# Editing a minibinder against an HD family hydrolase

The starting design is a helical minibinder of 78 residues that rests its second and third helices against an HD family hydrolase.

Target sequence: MSFIQTLSGKHFDYLNAQTDDVDIEDIATALSNICRFAGHLPEFYSVAQHSVLCSQIVPQEYAFEALMHDAAEAYCQDIPAPLKRLLPDYRRIETLVDDLIRSKFGLPLHQSDLVKYADLTMLATERRDLEIDDGTPWLILEGVPASDLIQVVPLRPGQAYGLFMKRFNELSEARQ

Starting design: MNELVKKVVAEIAKQFFEDLKEKGINLKDPFATYVAAMQAMKKIVKKYKDELTADDKSEVLQEMLDIFYEFLKEVKKQ

This is the structural model for those sequences.
Amino acid sequence: MSFIQTLSGKHFDYLNAQTDDVDIEDIATALSNICRFAGHLPEFYSVAQHSVLCSQIVPQEYAFEALMHDAAEAYCQDIPAPLKRLLPDYRRIETLVDDLIRSKFGLPLHQSDLVKYADLTMLATERRDLEIDDGTPWLILEGVPASDLIQVVPLRPGQAYGLFMKRFNELSEARQ
Amino acid sequence: MNELVKKVVAEIAKQFFEDLKEKGINLKDPFATYVAAMQAMKKIVKKYKDELTADDKSEVLQEMLDIFYEFLKEVKKQ
Repeated sequence: MSFIQTLSGKHFDYLNAQTDDVDIEDIATALSNICRFAGHLPEFYSVAQHSVLCSQIVPQEYAFEALMHDAAEAYCQDIPAPLKRLLPDYRRIETLVDDLIRSKFGLPLHQSDLVKYADLTMLATERRDLEIDDGTPWLILEGVPASDLIQVVPLRPGQAYGLFMKRFNELSEARQ
Repeated sequence: MNELVKKVVAEIAKQFFEDLKEKGINLKDPFATYVAAMQAMKKIVKKYKDELTADDKSEVLQEMLDIFYEFLKEVKKQ
């Protein structure tokens, strides 16, 4: 069995999914229930909230891409990079899901560099605010400042869902 | 946009462009220039942390990101 059932009742088949099988409310629901850092946090902090915050630290022209940059995790989970590097079949399927979502929402096939740097800036900011910085240098964050204009205050899943959908609607309207 | 926000944004922009020149940052490197913009915001916002409301900080961020995007477009023309 190569499909999962989503909250909207769709059967998302990892091998055969079409754009009609992708639903933004399913994405927002799943992302709001997925904890970042594989759950190794003192409090729940969702991918949905992370995505909204990333959309707020890029120029407006990149904001929708930033909001959606982790949308494939709604179907594939948020797998830590060290583990993902050991799982080539997972990475292949995640890429297919990501390509499908990007096609549905009119996003560039490859992540824009500014979105990547916003993601790193948010990682630095999250490390500062979520009590996960033990003083060990992270090479990937070398030279990347945390934002002093954002404070990460973890939201409950329902709050993160609402924030994600509000941001999605705002940015979708701006794109029309 | 209130006068404090305008002042802080102007200071951030000034710091950003001074840093680009003084540190010899390659203007066509979007990574280095984005980091420089973030560092300039961090430096100046610290000066005003007790005066900026949450709404002020949001507006400062948006305005500086707009300035940064115009900078990137200008660099691309060259």

On binder helix 2, F31 and Y34 lie against target Y117, and Y34 also hydrogen bonds to the backbone of target I57. Binder Q39, M41, K42 and V45 follow a target loop containing P145, D148 and L149. On helix 3, K57 and L61 meet target L149, L65 covers target I57, V58 and P59, and Y69 reaches target P59, E61 and Y62.

All structures and effects on binding described here are computed rather than measured.

## Design 1: L65F

With L65F, this binder is predicted to grip the target far worse. The leucine sits against target I57, V58 and P59, whereas the variant has no reliable placement. The larger, stiffer ring may be hard to accommodate in this particular arrangement of the interface. The starting design remains the current lead.

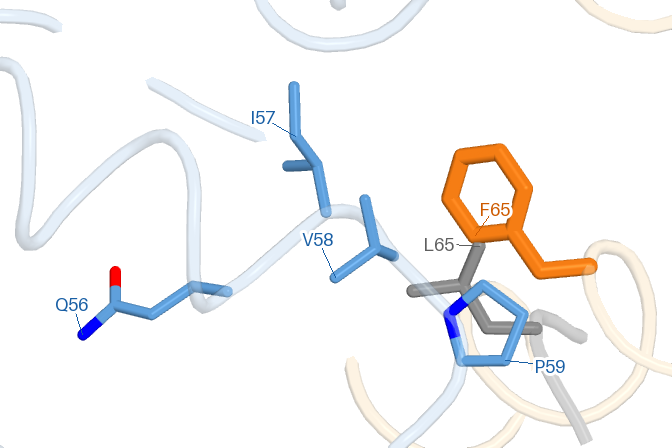
Binder edit L65F beside target Q56, I57, V58 and P59, with the old side chain gray, the new one orange and target residues blue. Each close-up shows one of several predicted models, with close polar atoms joined by dashes; the text counts only contacts that most of the models share.

## Design 2: M41E

M41E in the binder is expected to raise affinity for the target. Methionine on helix 2 simply rests against target L149. Glutamate keeps that contact and hydrogen bonds to target S147 and the backbone of D148, while binder K42 gains a salt bridge to target D148. The carboxylate plausibly satisfies polar groups in the loop that methionine cannot. M41E is carried forward.

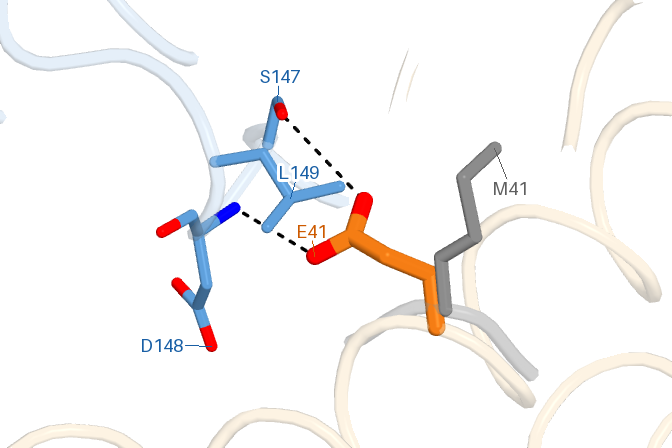
Binder edit M41E beside target S147, D148 and L149.

## Design 3: K42R and L61A

The K42R/L61A variant is predicted to bind the target much worse, and no dependable complex emerges. In the current lead, K42 pairs with target D148 and L61 touches target L149 and I150. Arginine preserves the charge but changes its geometry, while alanine removes hydrophobic bulk. Either could be responsible, and neither is kept.

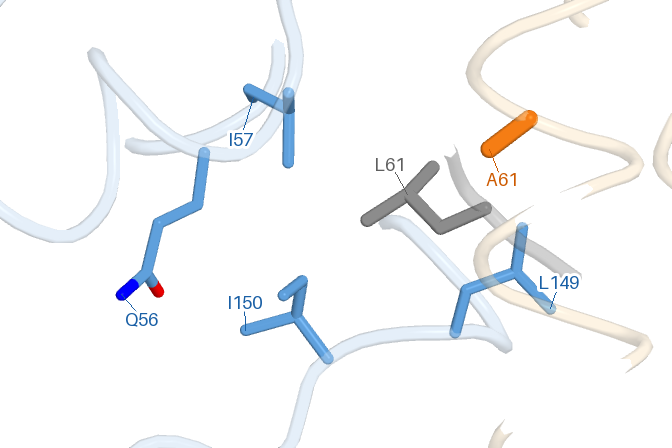
Binder edit L61A beside target Q56, I57, L149 and I150.

## Design 4: V45A and Y69H

With V45A and Y69H, the modelled grip on the target is far better. Alanine still touches target D148 and L149. Histidine stays against target P59 and Y62 and adds a hydrogen bond to target E61. Binder E41 also gains a hydrogen bond to the backbone of target L149. Smaller side chains may let the helices settle more snugly, though their contributions cannot be separated. Both edits enter the current lead.

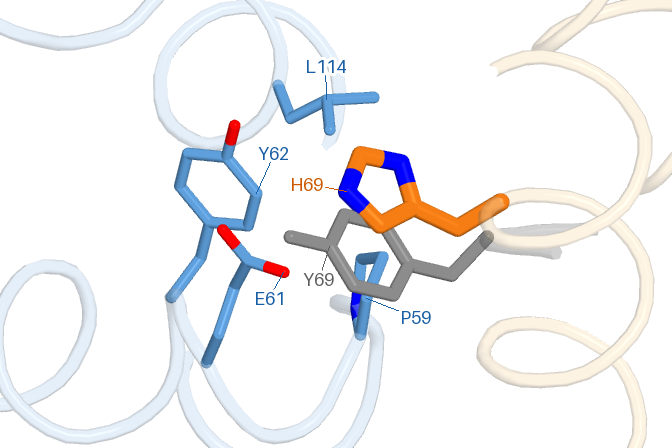
Binder edit Y69H beside target P59, E61, Y62 and L114.

## Design 5: F17A, K57R and Q62K

F17A, K57R and Q62K together are expected to lower affinity sharply. Arginine maintains the contact with target L149, but binder position 62 loses its contact with target Q60, and binder D66 loses its hydrogen bond to that residue's backbone. Position 17, on binder helix 1, makes no lasting target contact either way, so any effect there may involve the binder's own packing. The edits are dropped.

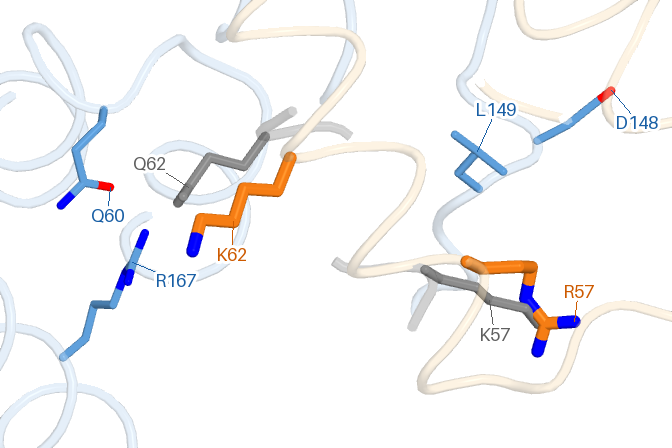
Binder edits Q62K and K57R with target Q60, D148, L149 and R167.

## Design 6: Y34L, K57F and L61Y

The Y34L/K57F/L61Y variant binds far worse in the prediction, with no trustworthy bound arrangement. Leucine lacks the hydroxyl that lets binder Y34 bond to the backbone of target I57. The other edits put bulky rings at positions that both touch target L149. A lost bond and crowding are each plausible causes. The current lead stands.

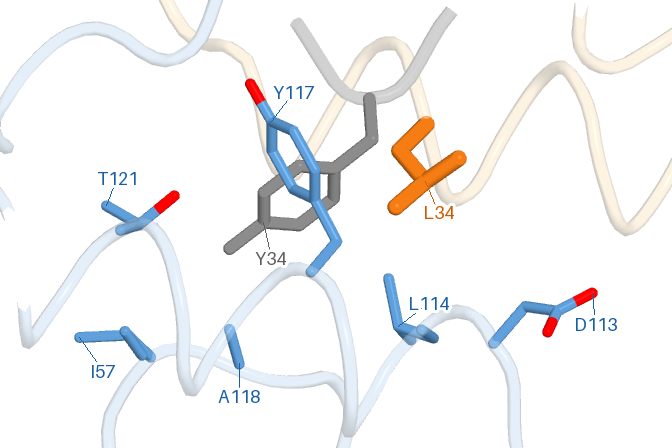
Binder edit Y34L near target I57, L114, Y117 and T121.

## Design 7: P30K and L65F

With P30K and L65F, this binder is predicted to grip the target better. Proline only grazes target Y117, whereas lysine lies against it and forms a salt bridge to target D113. Phenylalanine covers target I57, V58 and P59 as leucine does, and binder M38 gains contact with target T121. Both edits are kept.

L65F alone fares badly in design 1, so its effect appears to depend on context. P30K may compensate for it, or the earlier edits may help accommodate the ring.

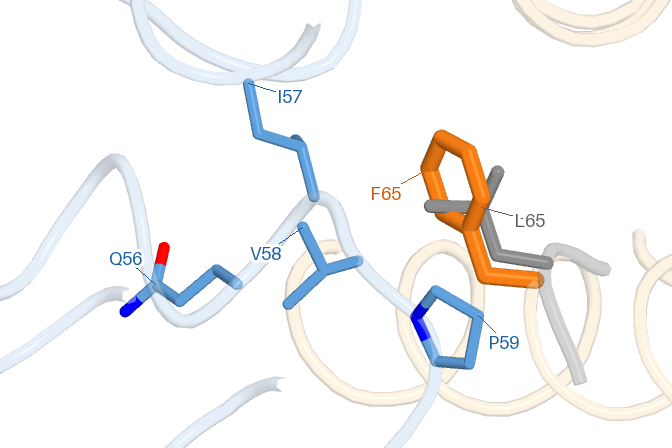
Binder edit L65F beside target Q56, I57, V58 and P59.

## Design 8: Y34I and E41Q

Y34I and E41Q in the binder are expected to lower affinity greatly. Isoleucine still touches target Y117 but loses the bond to the backbone of target I57. Glutamine stays on target L149 but gives up the hydrogen bonds to target S147 and the backbones of D148 and L149. This suggests that the loop prefers a charged acceptor to a neutral amide, although Y34I may share the blame. Neither edit is retained.

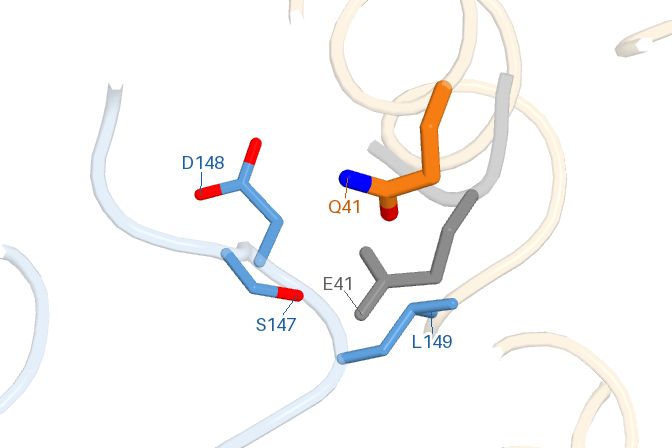
Binder edit E41Q beside target S147, D148 and L149.

## Design 9: Q62K

The Q62K variant is computed to bind the target worse. Both side chains merely brush the target around Q56 and Q60, so local contacts do not explain the result. Elsewhere, binder K30 loses packing against target D113 and Y117, and binder Y34 switches its hydrogen bonding from target I57 to Y117 and T121. The current lead is unchanged.

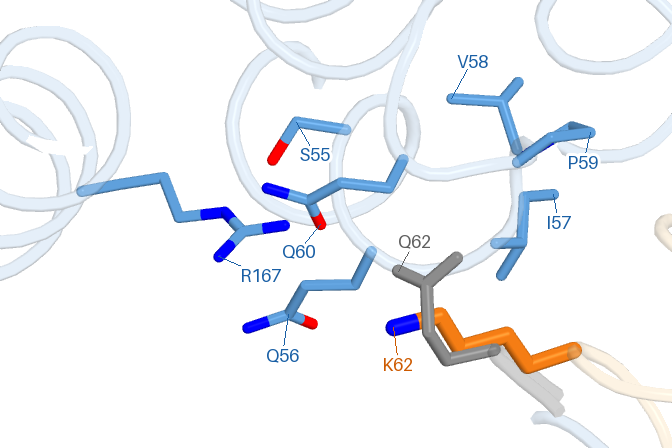
Binder edit Q62K near target S55 through Q60 and R167.

## Design 10: F31H and F65Y

With F31H and F65Y, the predicted grip on the target is worse. Histidine gives up phenylalanine's contact with target V144 and gains hydrogen bonds involving target Y117 and E142. Tyrosine keeps the contacts of binder F65 and adds target A118, but its hydroxyl finds no target partner. Burying these more polar rings may cost more than the new contacts repay. Both edits are discarded.

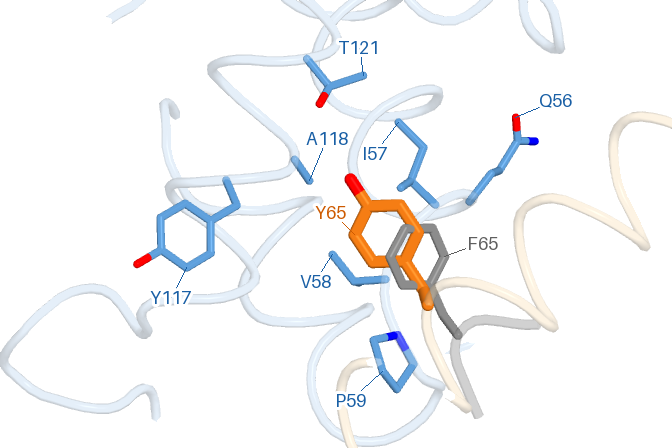
Binder edit F65Y near target I57, V58, P59, Y117 and A118.

## Design 11: Q39H, E41Y and F65Y

Q39H, E41Y and F65Y are expected to cause a large fall in affinity. The variant cannot be placed with confidence, so only the old contacts offer clues. Binder Q39 touches target P145, and binder F65 covers target I57 through P59. Binder E41 bonds to target S147 through L149, a role that bulky, neutral tyrosine probably fills poorly, but no edit is isolated here. None is carried forward.

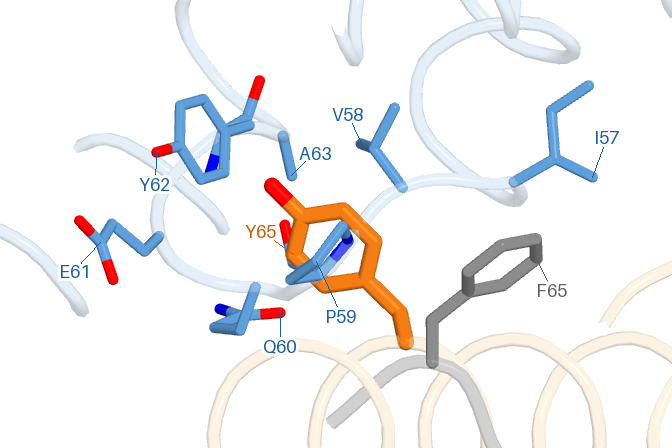
Binder edit F65Y near target I57 through A63, with the variant laid onto the earlier design's pose.

## Design 12: K49L, S58I and D66Q

The K49L/S58I/D66Q variant is predicted to bind the target better. Binder K49 and S58 hardly reach the target, whereas leucine now rests on target D148 and isoleucine on target Q56 and I150. D66Q exchanges a hydrogen bond to the backbone of target Q60 for contact with target P59. Binder F31 gains contact with target L120, and binder Y34 bonds to the backbone of target Y117 instead of I57. Broader nonpolar packing may explain the gain. All these edits join the current lead.

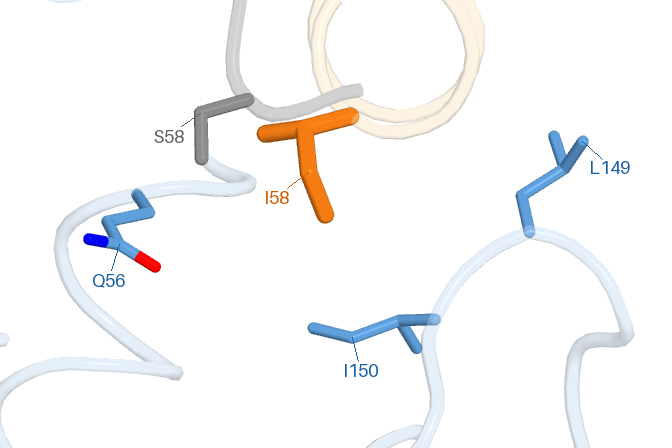
Binder edit S58I beside target Q56, L149 and I150.

## Design 13: A37M and H69Y

With A37M and H69Y, the modelled grip is about the same. Neither residue at binder position 37 engages the target consistently. Binder H69 by now lies against target Y62 and L114, without its earlier bond to target E61. Tyrosine keeps that packing and adds a hydrogen bond to target Y62, so either ring seems acceptable here. The current lead stays.

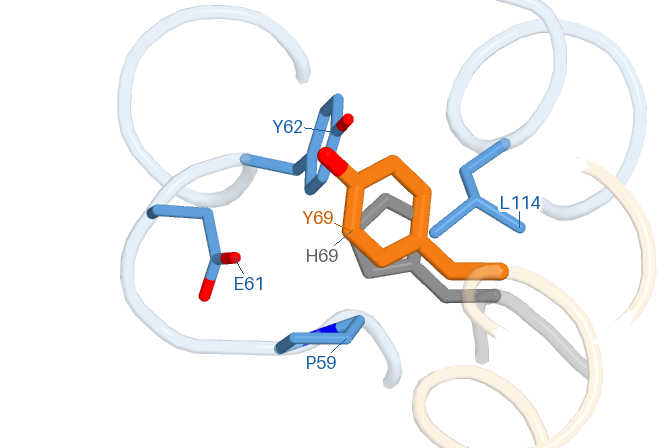
Binder edit H69Y beside target P59, E61, Y62 and L114.

## Design 14: V35S and F68Q

V35S and F68Q in the binder are expected to lower affinity. Serine replaces valine's packing against target G143 with a hydrogen bond to its backbone. Phenylalanine lies against target Y117, whereas glutamine only skims target L114 and Y117. Binder F31 and Y34 also lose contact with target L120. The new bond apparently cannot offset the lost packing, and both edits are dropped.

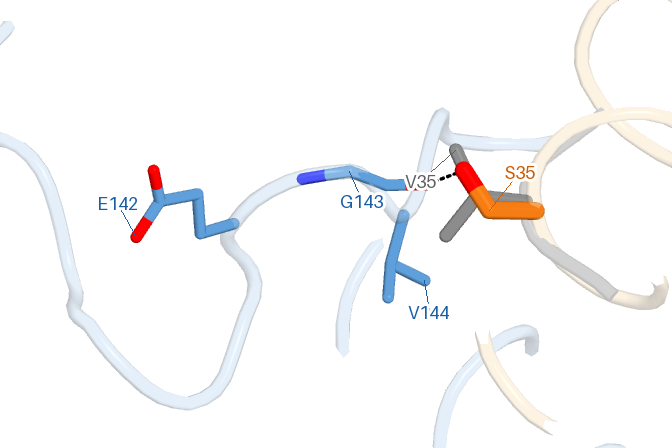
Binder edit V35S beside target E142, G143 and V144.

## Design 15: V35L and Q39M

The V35L/Q39M variant is predicted to bind about as well as the current lead. Leucine shifts the contact from target G143 to V144. Methionine stays on target P145 but loses glutamine's bond to the backbone of target G143. Added nonpolar surface may balance that loss. The edits are not adopted.

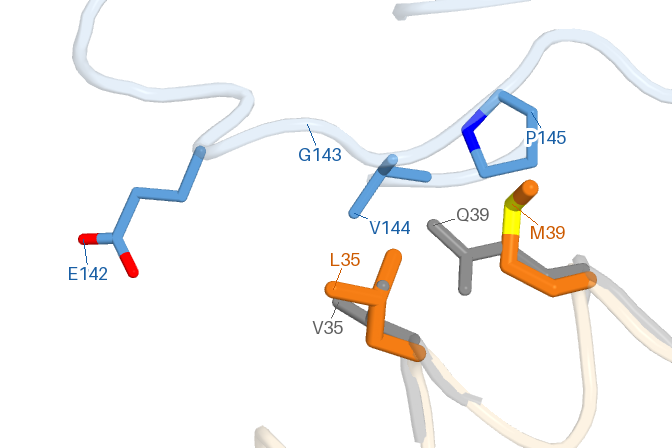
Binder edits V35L and Q39M beside target E142, G143, V144 and P145.

## Design 16: V60Y

With V60Y, this binder is computed to grip the target far worse. Valine on helix 3 touches target L149, as do binder E41, A45, K57 and L61. The variant yields no convincing complex, which suggests that this cluster has too little room for tyrosine. Valine stays.

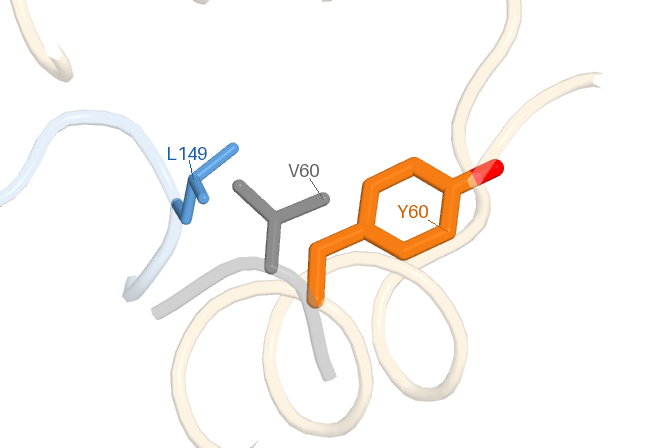
Binder edit V60Y beside target L149.

## Design 17: Q39F and K42L

Q39F and K42L are expected to lower affinity steeply, leaving the binder's position uncertain. In the current lead, Q39 bonds to the backbone of target G143. Binder K42, despite sitting near positively charged target R128, bonds to the backbone of target A146 and pairs with target D148. Neither new side chain can make these bonds. The tolerance of Q39M in design 15 points toward the lost lysine or the bulky ring, without deciding between them. Neither edit is kept.

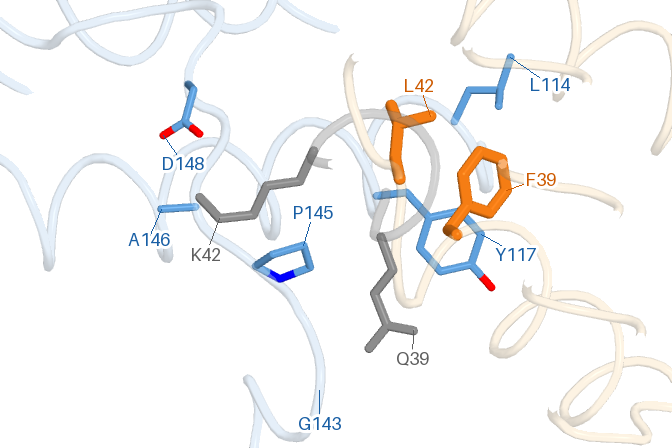
Binder edits K42L and Q39F near target G143, P145, A146 and D148, with the variant laid onto the earlier design's pose.

## What this target wants from a binder

The best design overall is design 12, which is predicted to bind far better than the start. It carries P30K, M41E, V45A, K49L, S58I, L65F, D66Q and Y69H.

Final design: MNELVKKVVAEIAKQFFEDLKEKGINLKDKFATYVAAMQAEKKIAKKYLDELTADDKIEVLQEMFQIFHEFLKEVKKQ

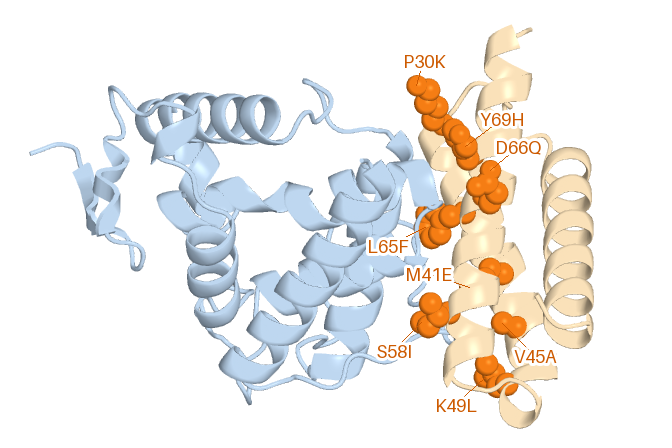
The final complex, with the target pale blue, the binder pale orange and side chains that differ from the start as orange spheres.

Along the target loop from G143 to I150, the predictions favor polar anchors beside compact packing. Binder E41, bonded to target S147, has the clearest support because its edit is tested alone. Binder K42 supplies a positive partner for target D148. Binder A45, K57, V60 and L61 surround target L149, and binder L49 and I58 extend the contact surface.

Against the target helices, the predictions favor aromatic side chains. Binder F31, F65 and F68 provide nonpolar rings around target I57, Y117 and L120, while binder Y34 combines packing with hydrogen bonds to target Y117 and T121. Binder K30 adds a salt bridge to target D113. Binder position 69 appears to accept histidine or tyrosine, and positions 35 and 39 tolerate leucine and methionine together.

The predictions disfavor tyrosine at binder position 60 and lysine at 62. Combined edits also argue, less directly, against removing the bonding groups at binder positions 34, 41 and 42, greatly changing the size of 61, or making the phenylalanine positions more polar. As L65F shows, these preferences can depend on the surrounding design.